The target is the bacterial putative regulatory protein GX123_10760.

Target sequence: MRMINIGFGNMVSEGRIIAVINPDSAPIRRMVQDARESKTLVDATAGRRMRAVIITDSGSIILSALQPETVAARVREGDKT

Starting antibody Fv, with heavy (HC) and light (LC) chains each numbered sequentially: VH: QVQLVQSGAEVKKPGSSVKVSCKASGYTFSNDHVHWVRQAPGQGLEWIGYIFPFTGTTEYNQKFKDKATITADESTNTAYMELSSLRSEDTAVYYCARLDDPDDYWGQGTLVTVSS VL: DIQMTQSPSTLSASVGDRVTITCSASSSTSQLHWYQQKPGKAPKLLIYTISNLLSGVPARFSGSGSGTEFTLTISSLQPDDFATYYCHQTGSFPFTFGQGTKVEVK

Folding the sequences together gives this model.
Amino acid sequence: MRMINIGFGNMVSEGRIIAVINPDSAPIRRMVQDARESKTLVDATAGRRMRAVIITDSGSIILSALQPETVAARVREGDKT
Amino acid sequence: QVQLVQSGAEVKKPGSSVKVSCKASGYTFSNDHVHWVRQAPGQGLEWIGYIFPFTGTTEYNQKFKDKATITADESTNTAYMELSSLRSEDTAVYYCARLDDPDDYWGQGTLVTVSS
Amino acid sequence: DIQMTQSPSTLSASVGDRVTITCSASSSTSQLHWYQQKPGKAPKLLIYTISNLLSGVPARFSGSGSGTEFTLTISSLQPDDFATYYCHQTGSFPFTFGQGTKVEVK
Repeated sequence: MRMINIGFGNMVSEGRIIAVINPDSAPIRRMVQDARESKTLVDATAGRRMRAVIITDSGSIILSALQPETVAARVREGDKT
Repeated sequence: QVQLVQSGAEVKKPGSSVKVSCKASGYTFSNDHVHWVRQAPGQGLEWIGYIFPFTGTTEYNQKFKDKATITADESTNTAYMELSSLRSEDTAVYYCARLDDPDDYWGQGTLVTVSS
Repeated sequence: DIQMTQSPSTLSASVGDRVTITCSASSSTSQLHWYQQKPGKAPKLLIYTISNLLSGVPARFSGSGSGTEFTLTISSLQPDDFATYYCHQTGSFPFTFGQGTKVEVK
């Protein structure tokens, strides 16, 4: 099981990530709000601007201050291909 | 033209409380944390804590956890910090700030003076 | 808490001098920033993440360092540069500032 850093020393399992999405659209922001209300939201922004919404296979939503491209690059790094 | 405009200076007696406001404009208020930083006269800067308006999540410097309460009102794009049980050492300029690399924006500061 | 210790606390200098301010952290960090503050004003970000110069900040300012030791350098001091400078870390809660370095006219 490989863990990747999603900012501020927070780690997520590479294999549990379904999508990494820009948070600027209304539907995505509503999804984040719904996750907060159902207590399935993890805020890993650590005082920085929310730049990425990470959707996991459990349905939990993780907020990160890393650019979506940076998170995606870290997922690929472990693949070496 | 991001702006953070704070409420005016306050003079308070020991034991009372004060609520400082920070009204944001020029950006989507809910997307960024609002930080609070203080500076006592002739002294350096101290980070108090933040709120993320979108989630309501707060984080506090442990030193201020029982002193400060940070809230936000998305309908008015305004963050608040309430200081309780004021003492003379709470005399300081209090800043709100939006801290995001490389875009750093600060309010003008609110002087809170605590004297008997 | 990560303690940030600046040296010197006060520095007397003349226009044209090379000014060096150091910041020592009690634990390693990569999230170190430099601020300038003038009396009666809010702090102003100069350098973020050790060495990145903010747009609009004069090129005479530079930052360097890694681990626990960091340096702000002003290559040729100008009249506008007399101010207090703070290092600031945002790599670990609580976020902390150095105690400040006042750069004043000799």

All structures and changes in binding described here are computed, and none has been checked by measurement.

## Candidate 1

With HC F52D/LC G91L, predicted binding is weaker than for the starting design. HC Phe52 had packed against target Asp43 and Met50, while LC Gly91 only grazed target Phe8. The variant has no reliable pose, but replacing a ring with a carboxylate beside Asp43 is a plausible liability.

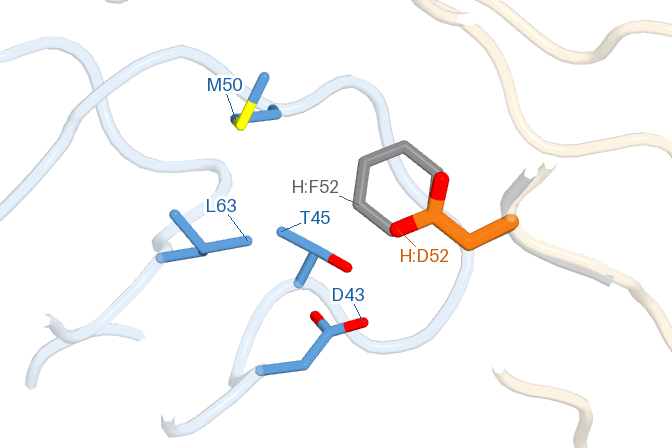
HC F52D overlaid on the earlier pose, with the old side chain gray, the new one orange, and target Asp43, Thr45, Met50 and Leu63 blue. In every panel, a dashed line is a polar contact in that particular model; the description keeps to bonds found in a majority of the models.

## Candidate 2

HC F54A/L99G is expected to be a weaker binder. HC Phe54 had rested on Arg29, Val32 and Gln33 of a target helix, and HC Leu99 brushed target Gly47. Both mutations remove hydrophobic bulk, though the uncertain pose leaves their roles unresolved.

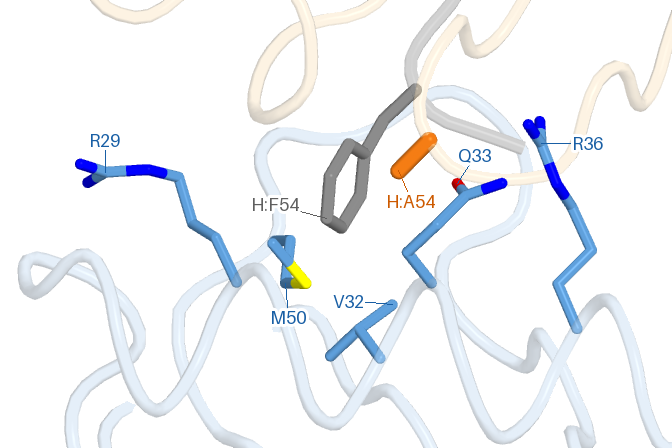
HC F54A with target Arg29, Val32, Gln33, Arg36 and Met50.

## Candidate 3

LC F95Y leaves predicted binding about the same. The added hydroxyl turns a glancing contact with target Ala46 into a hydrogen bond to its backbone, but LC Phe93 loses its packing on target Phe8. The two changes may cancel, and the starting design stays.

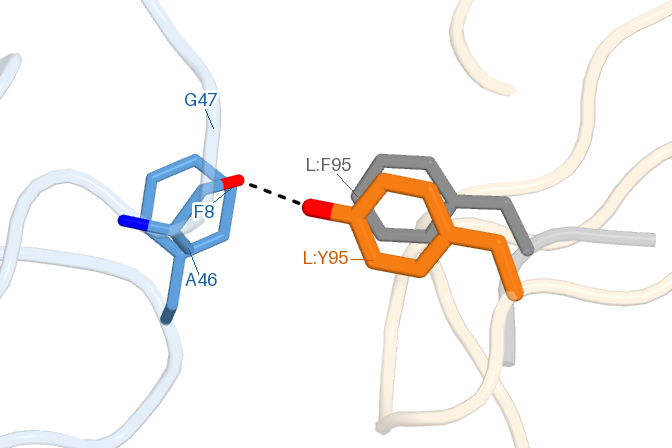
LC F95Y with target Phe8, Ala46 and Gly47.

## Candidate 4

HC F54D/T57R is predicted to destabilize the complex. HC Thr57 had only skimmed target Asp43, whereas HC Phe54 lay against the helix. The new pose is unreliable, but I suspect aspartate is a poor partner for target Val32.

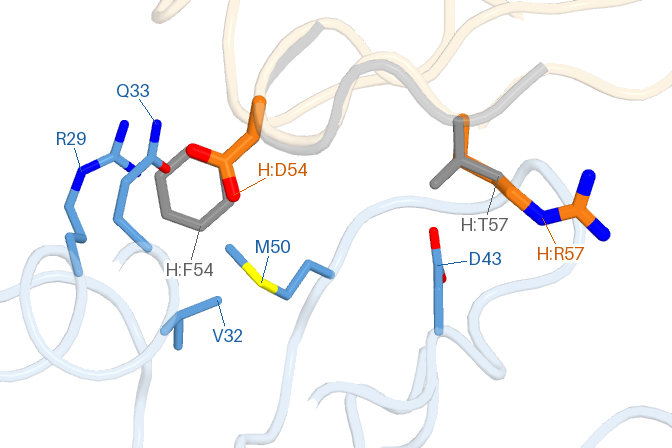
HC F54D/T57R overlaid on the earlier pose, with target Arg29, Val32, Gln33, Asp43 and Met50.

## Candidate 5

With HC F54L alone, the modelled interaction gets stronger, making this the best design so far. Leucine keeps target Val32 and Gln33 and trades Arg29 for Met50. A branched aliphatic chain probably fits this patch better than a flat ring, enough to outweigh small losses at target Phe8, Ala46 and Gly47.

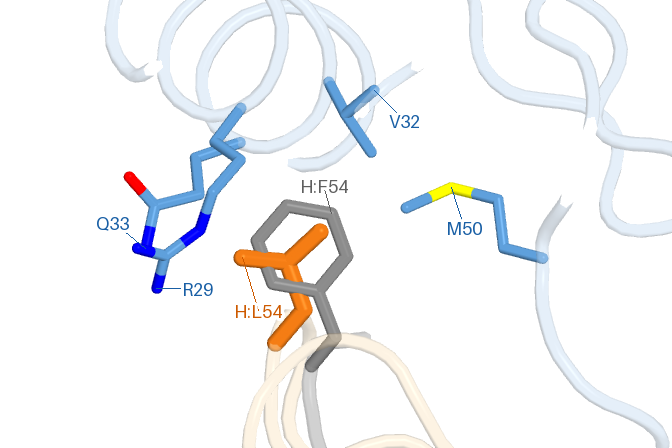
HC F54L with target Arg29, Val32, Gln33 and Met50.

## Candidate 6

HC H33S/T57Q is expected to be a much stronger binder, and both mutations are carried forward. HC Ser33 still packs on target Gly47 but gives up the histidine's hydrogen bonds to Thr45 and the Arg48 backbone. HC Gln57 remains peripheral.

Nearby, HC Asn31 gains packing on target Met50 and a hydrogen bond to the Pro23 backbone, and HC Asp32 bonds to the target Arg49 backbone, although HC Asp100 loses its salt bridge there. The smaller serine may let its loop settle closer, but neither mutation is tested alone.

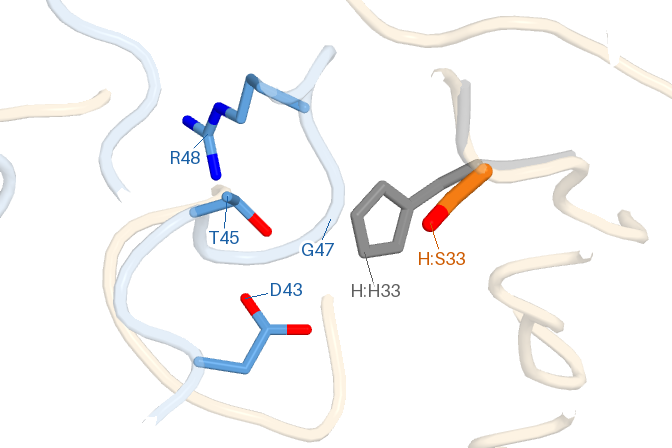
HC H33S with target Asp43, Thr45, Gly47 and Arg48.

## Candidate 7

Predicted binding is much weaker with HC F52R/T55E. HC Arg52 forms a salt bridge with target Asp43 and hydrogen bonds to Thr45 and the Arg48 backbone, but loses the phenylalanine's packing on Leu63. HC Glu55, still against target Arg36, brings a like charge near Asp43. The contacts just gained by HC Asn31 and Asp32 vanish, and the new polar bonds apparently cannot cover these costs.

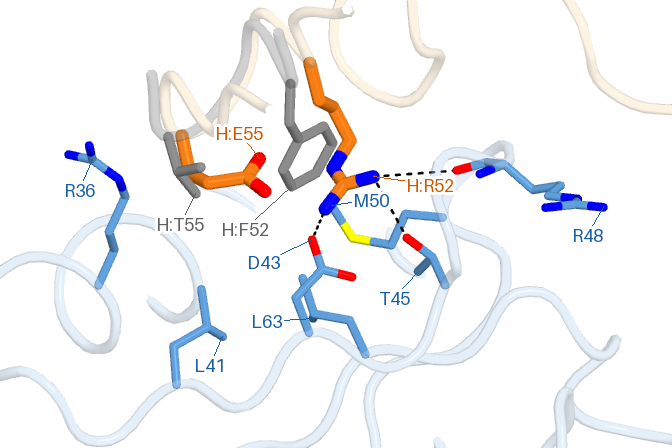
HC F52R/T55E with target Arg36, Leu41, Asp43, Thr45, Arg48, Met50 and Leu63.

## Candidate 8

HC D101G makes little difference to the modelled interaction and is not kept. The salt bridge to target Arg48 disappears, while HC Asp103 pairs with target Arg49 and HC Asp100 packs on Arg48. Neighboring acidic residues seem able to compensate.

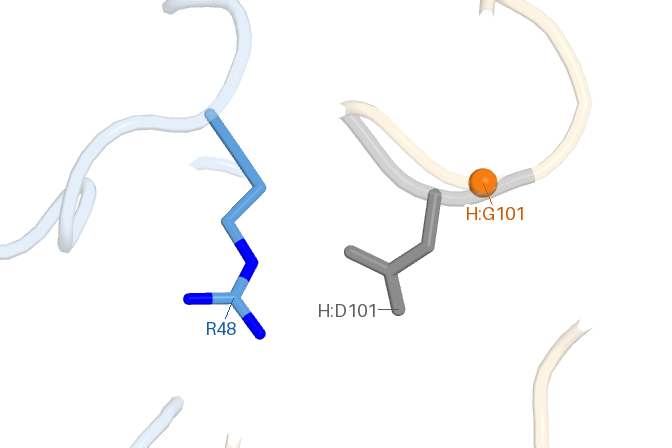
HC D101G with target Arg48.

## Candidate 9

The modelled interaction gets weaker with HC L54Y/LC F95Y. HC Leu54 now touches target Arg29, Val32, Gln33 and Met50; tyrosine loses both the packing and the backbone hydrogen bond at Gln33. LC Tyr95 again bonds to the target Ala46 backbone. Since that mutation was neutral in an earlier background, the ring at HC 54 is the likelier cause.

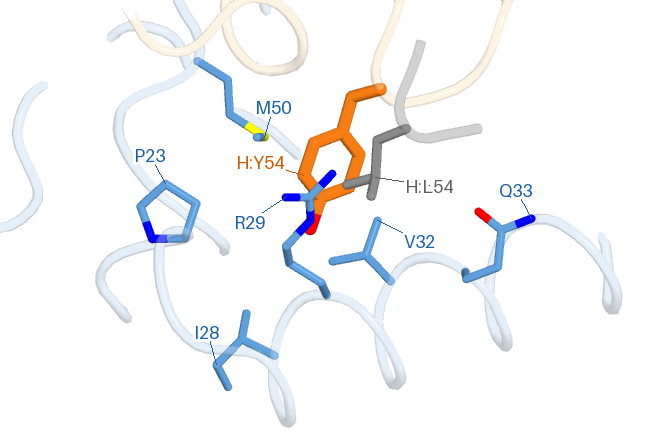
HC L54Y with target Pro23, Ile28, Arg29, Val32, Gln33 and Met50.

## Candidate 10

HC L99F/LC H33M is predicted to stabilize the complex and becomes the best design so far. HC Phe99 only brushes target Gly47 and Arg48, as leucine did. LC Met33 loses the histidine's faint contact with Arg48, and LC Gln31 loses a hydrogen bond to it. These contacts do not explain the gain; better packing within the antibody is one possibility.

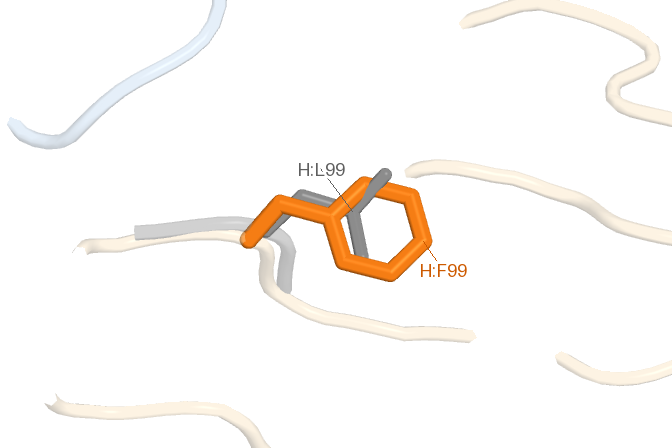
HC L99F, with no target residue close enough to be drawn.

## Candidate 11

HC L54D/D100Y is expected to be a much weaker binder. It removes both the leucine lying on the target helix and the aspartate that forms salt bridges with target Arg49 and Arg51. Either loss could matter, and no dependable pose emerges.

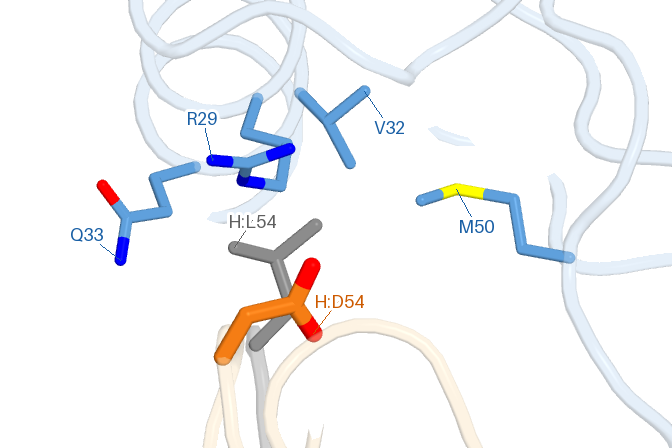
HC L54D overlaid on the earlier pose, with target Arg29, Val32, Gln33 and Met50.

## Candidate 12

With HC L54T, predicted binding is much weaker. Threonine gains a backbone hydrogen bond to target Arg36 but keeps only Val32 of the leucine's packing partners. HC Asp32 and Asp100 also lose their bonds to the target Arg49 backbone. This shorter, more polar residue probably cannot span the patch from the helix to Met50.

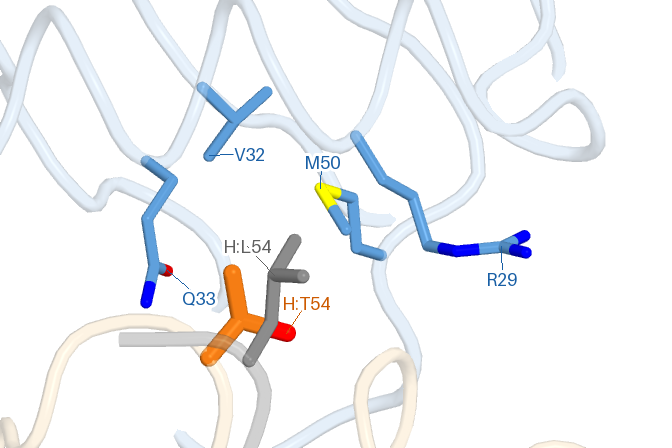
HC L54T with target Arg29, Val32, Gln33 and Met50.

## Candidate 13

LC F95P is predicted to destabilize the complex greatly. The phenylalanine only grazed target Ala46 and Arg48, and proline makes no lasting contact. Yet HC Asp32 and Asp100 both release the target Arg49 backbone, and LC Gln31 leaves target Phe8. As tyrosine was tolerated here, an aromatic ring may support the surrounding loops, or proline may distort its own.

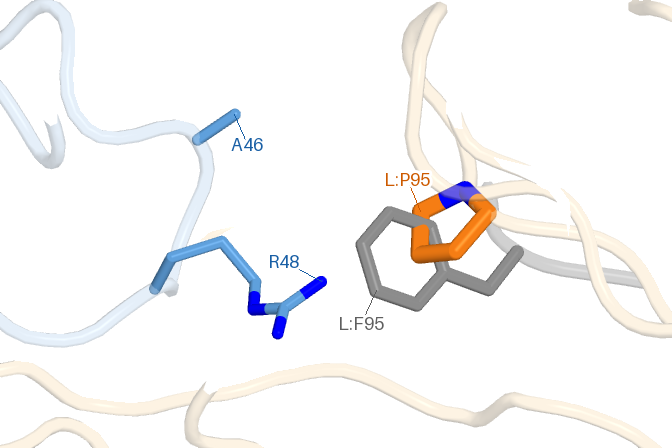
LC F95P with target Ala46 and Arg48.

## Candidate 14

The modelled interaction gets much weaker with HC D100K. The aspartate had paired with target Arg49 and Arg51 and bonded to the Arg49 backbone; lysine holds none of these. Repulsion by the arginines is the likely reason, and a new salt bridge from HC Asp101 to Arg51 does not make up for it.

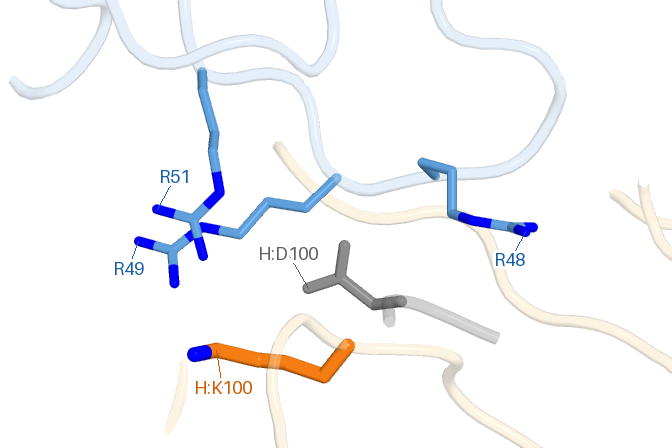
HC D100K with target Arg48, Arg49 and Arg51.

## Candidate 15

HC T28W is expected to be a much weaker binder. Where threonine just reached target Arg29, tryptophan packs on Pro23, Arg29 and Met50, and HC Asn31 gains a bond to the Met50 backbone. HC Asp100 does lose its bond to the target Arg49 backbone, so the bulky ring may shift the fit, but the contacts hardly explain so large a drop.

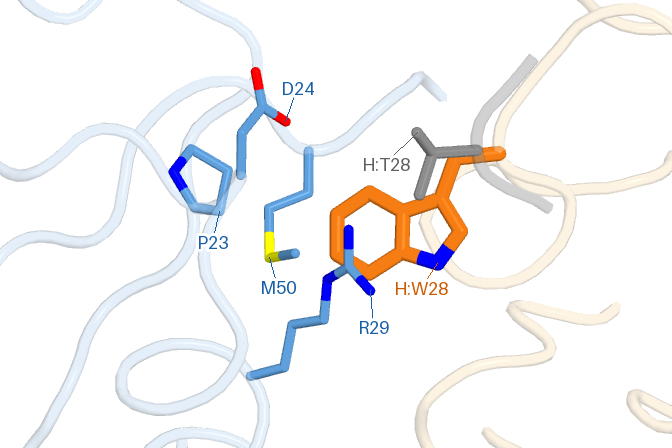
HC T28W with target Pro23, Asp24, Arg29 and Met50.

## Candidate 16

Predicted binding is weaker with HC F52L/F99W. HC Leu52 only skims target Asp43 and Leu63, where phenylalanine packed on Met50 and Leu63. HC Trp99 stays marginal, and HC Asp100 again loses its bond to the target Arg49 backbone. Poorer filling at HC 52 is plausible, though the tryptophan may contribute.

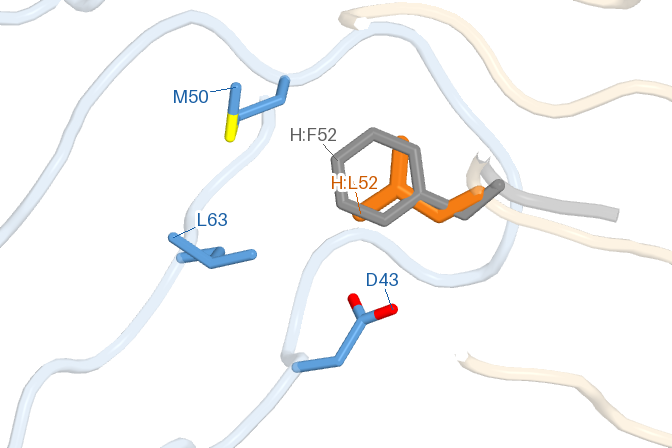
HC F52L with target Asp43, Met50 and Leu63.

## Candidate 17

HC D32L/F52D is predicted to destabilize the complex severely. Leucine removes the HC Asp32 carboxylate from beside target Arg49, while aspartate replaces the ring lying on target Met50 and Leu63. Both look like chemical mismatches, but the pose is too uncertain to confirm either.

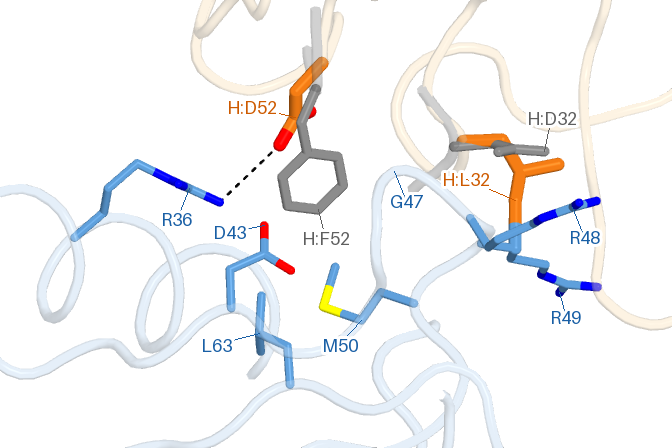
HC F52D/D32L with target Arg36, Asp43, Gly47, Arg48, Arg49, Met50 and Leu63.

## What the predictions favor

The best design overall is candidate 10, carrying HC H33S/F54L/T57Q/L99F and LC H33M. It has a confidently modelled interface and is expected to be a much stronger binder than the starting design.

Final sequence: VH: QVQLVQSGAEVKKPGSSVKVSCKASGYTFSNDSVHWVRQAPGQGLEWIGYIFPLTGQTEYNQKFKDKATITADESTNTAYMELSSLRSEDTAVYYCARFDDPDDYWGQGTLVTVSS VL: DIQMTQSPSTLSASVGDRVTITCSASSSTSQLMWYQQKPGKAPKLLIYTISNLLSGVPARFSGSGSGTEFTLTISSLQPDDFATYYCHQTGSFPFTFGQGTKVEVK

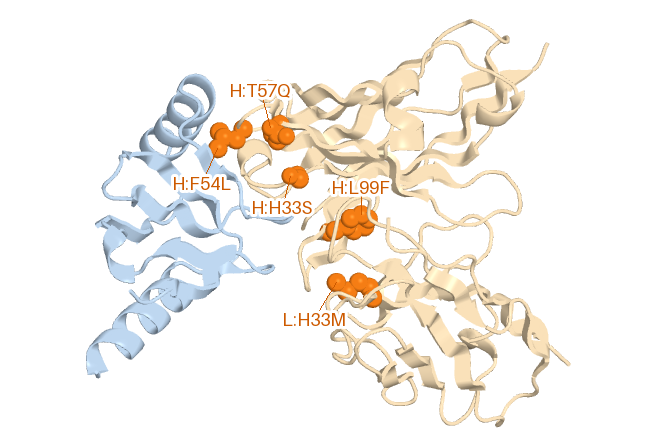
The final complex, with the target pale blue, the binder pale orange, and side chains that differ from the start as orange spheres.

The predictions favor hydrophobic side chains around target Met50. Leucine does best at HC 54, reaching from Met50 to the helix at Arg29, Val32 and Gln33. Phenylalanine at HC 52 covers Met50 and Leu63; every replacement fares worse, though always alongside another mutation.

The target's arginines call for aspartate at HC 100, while HC Asp101 is dispensable. HC Asn31 and Asp32 supply hydrogen bonds to the target backbone, and a small residue at HC 33, against target Gly47, may help them do so. HC Gln57, HC Phe99 and LC Met33 each arrived in a favorable pair, so their separate value is unknown.

The modelling argues against charged or small residues at HC 52 and 54, positive charge at HC 100, tryptophan at HC 28 and proline at LC 95. Extra contacts are a poor guide when they come at the expense of the hydrophobic packing or the hydrogen bonds to the target Arg49 backbone.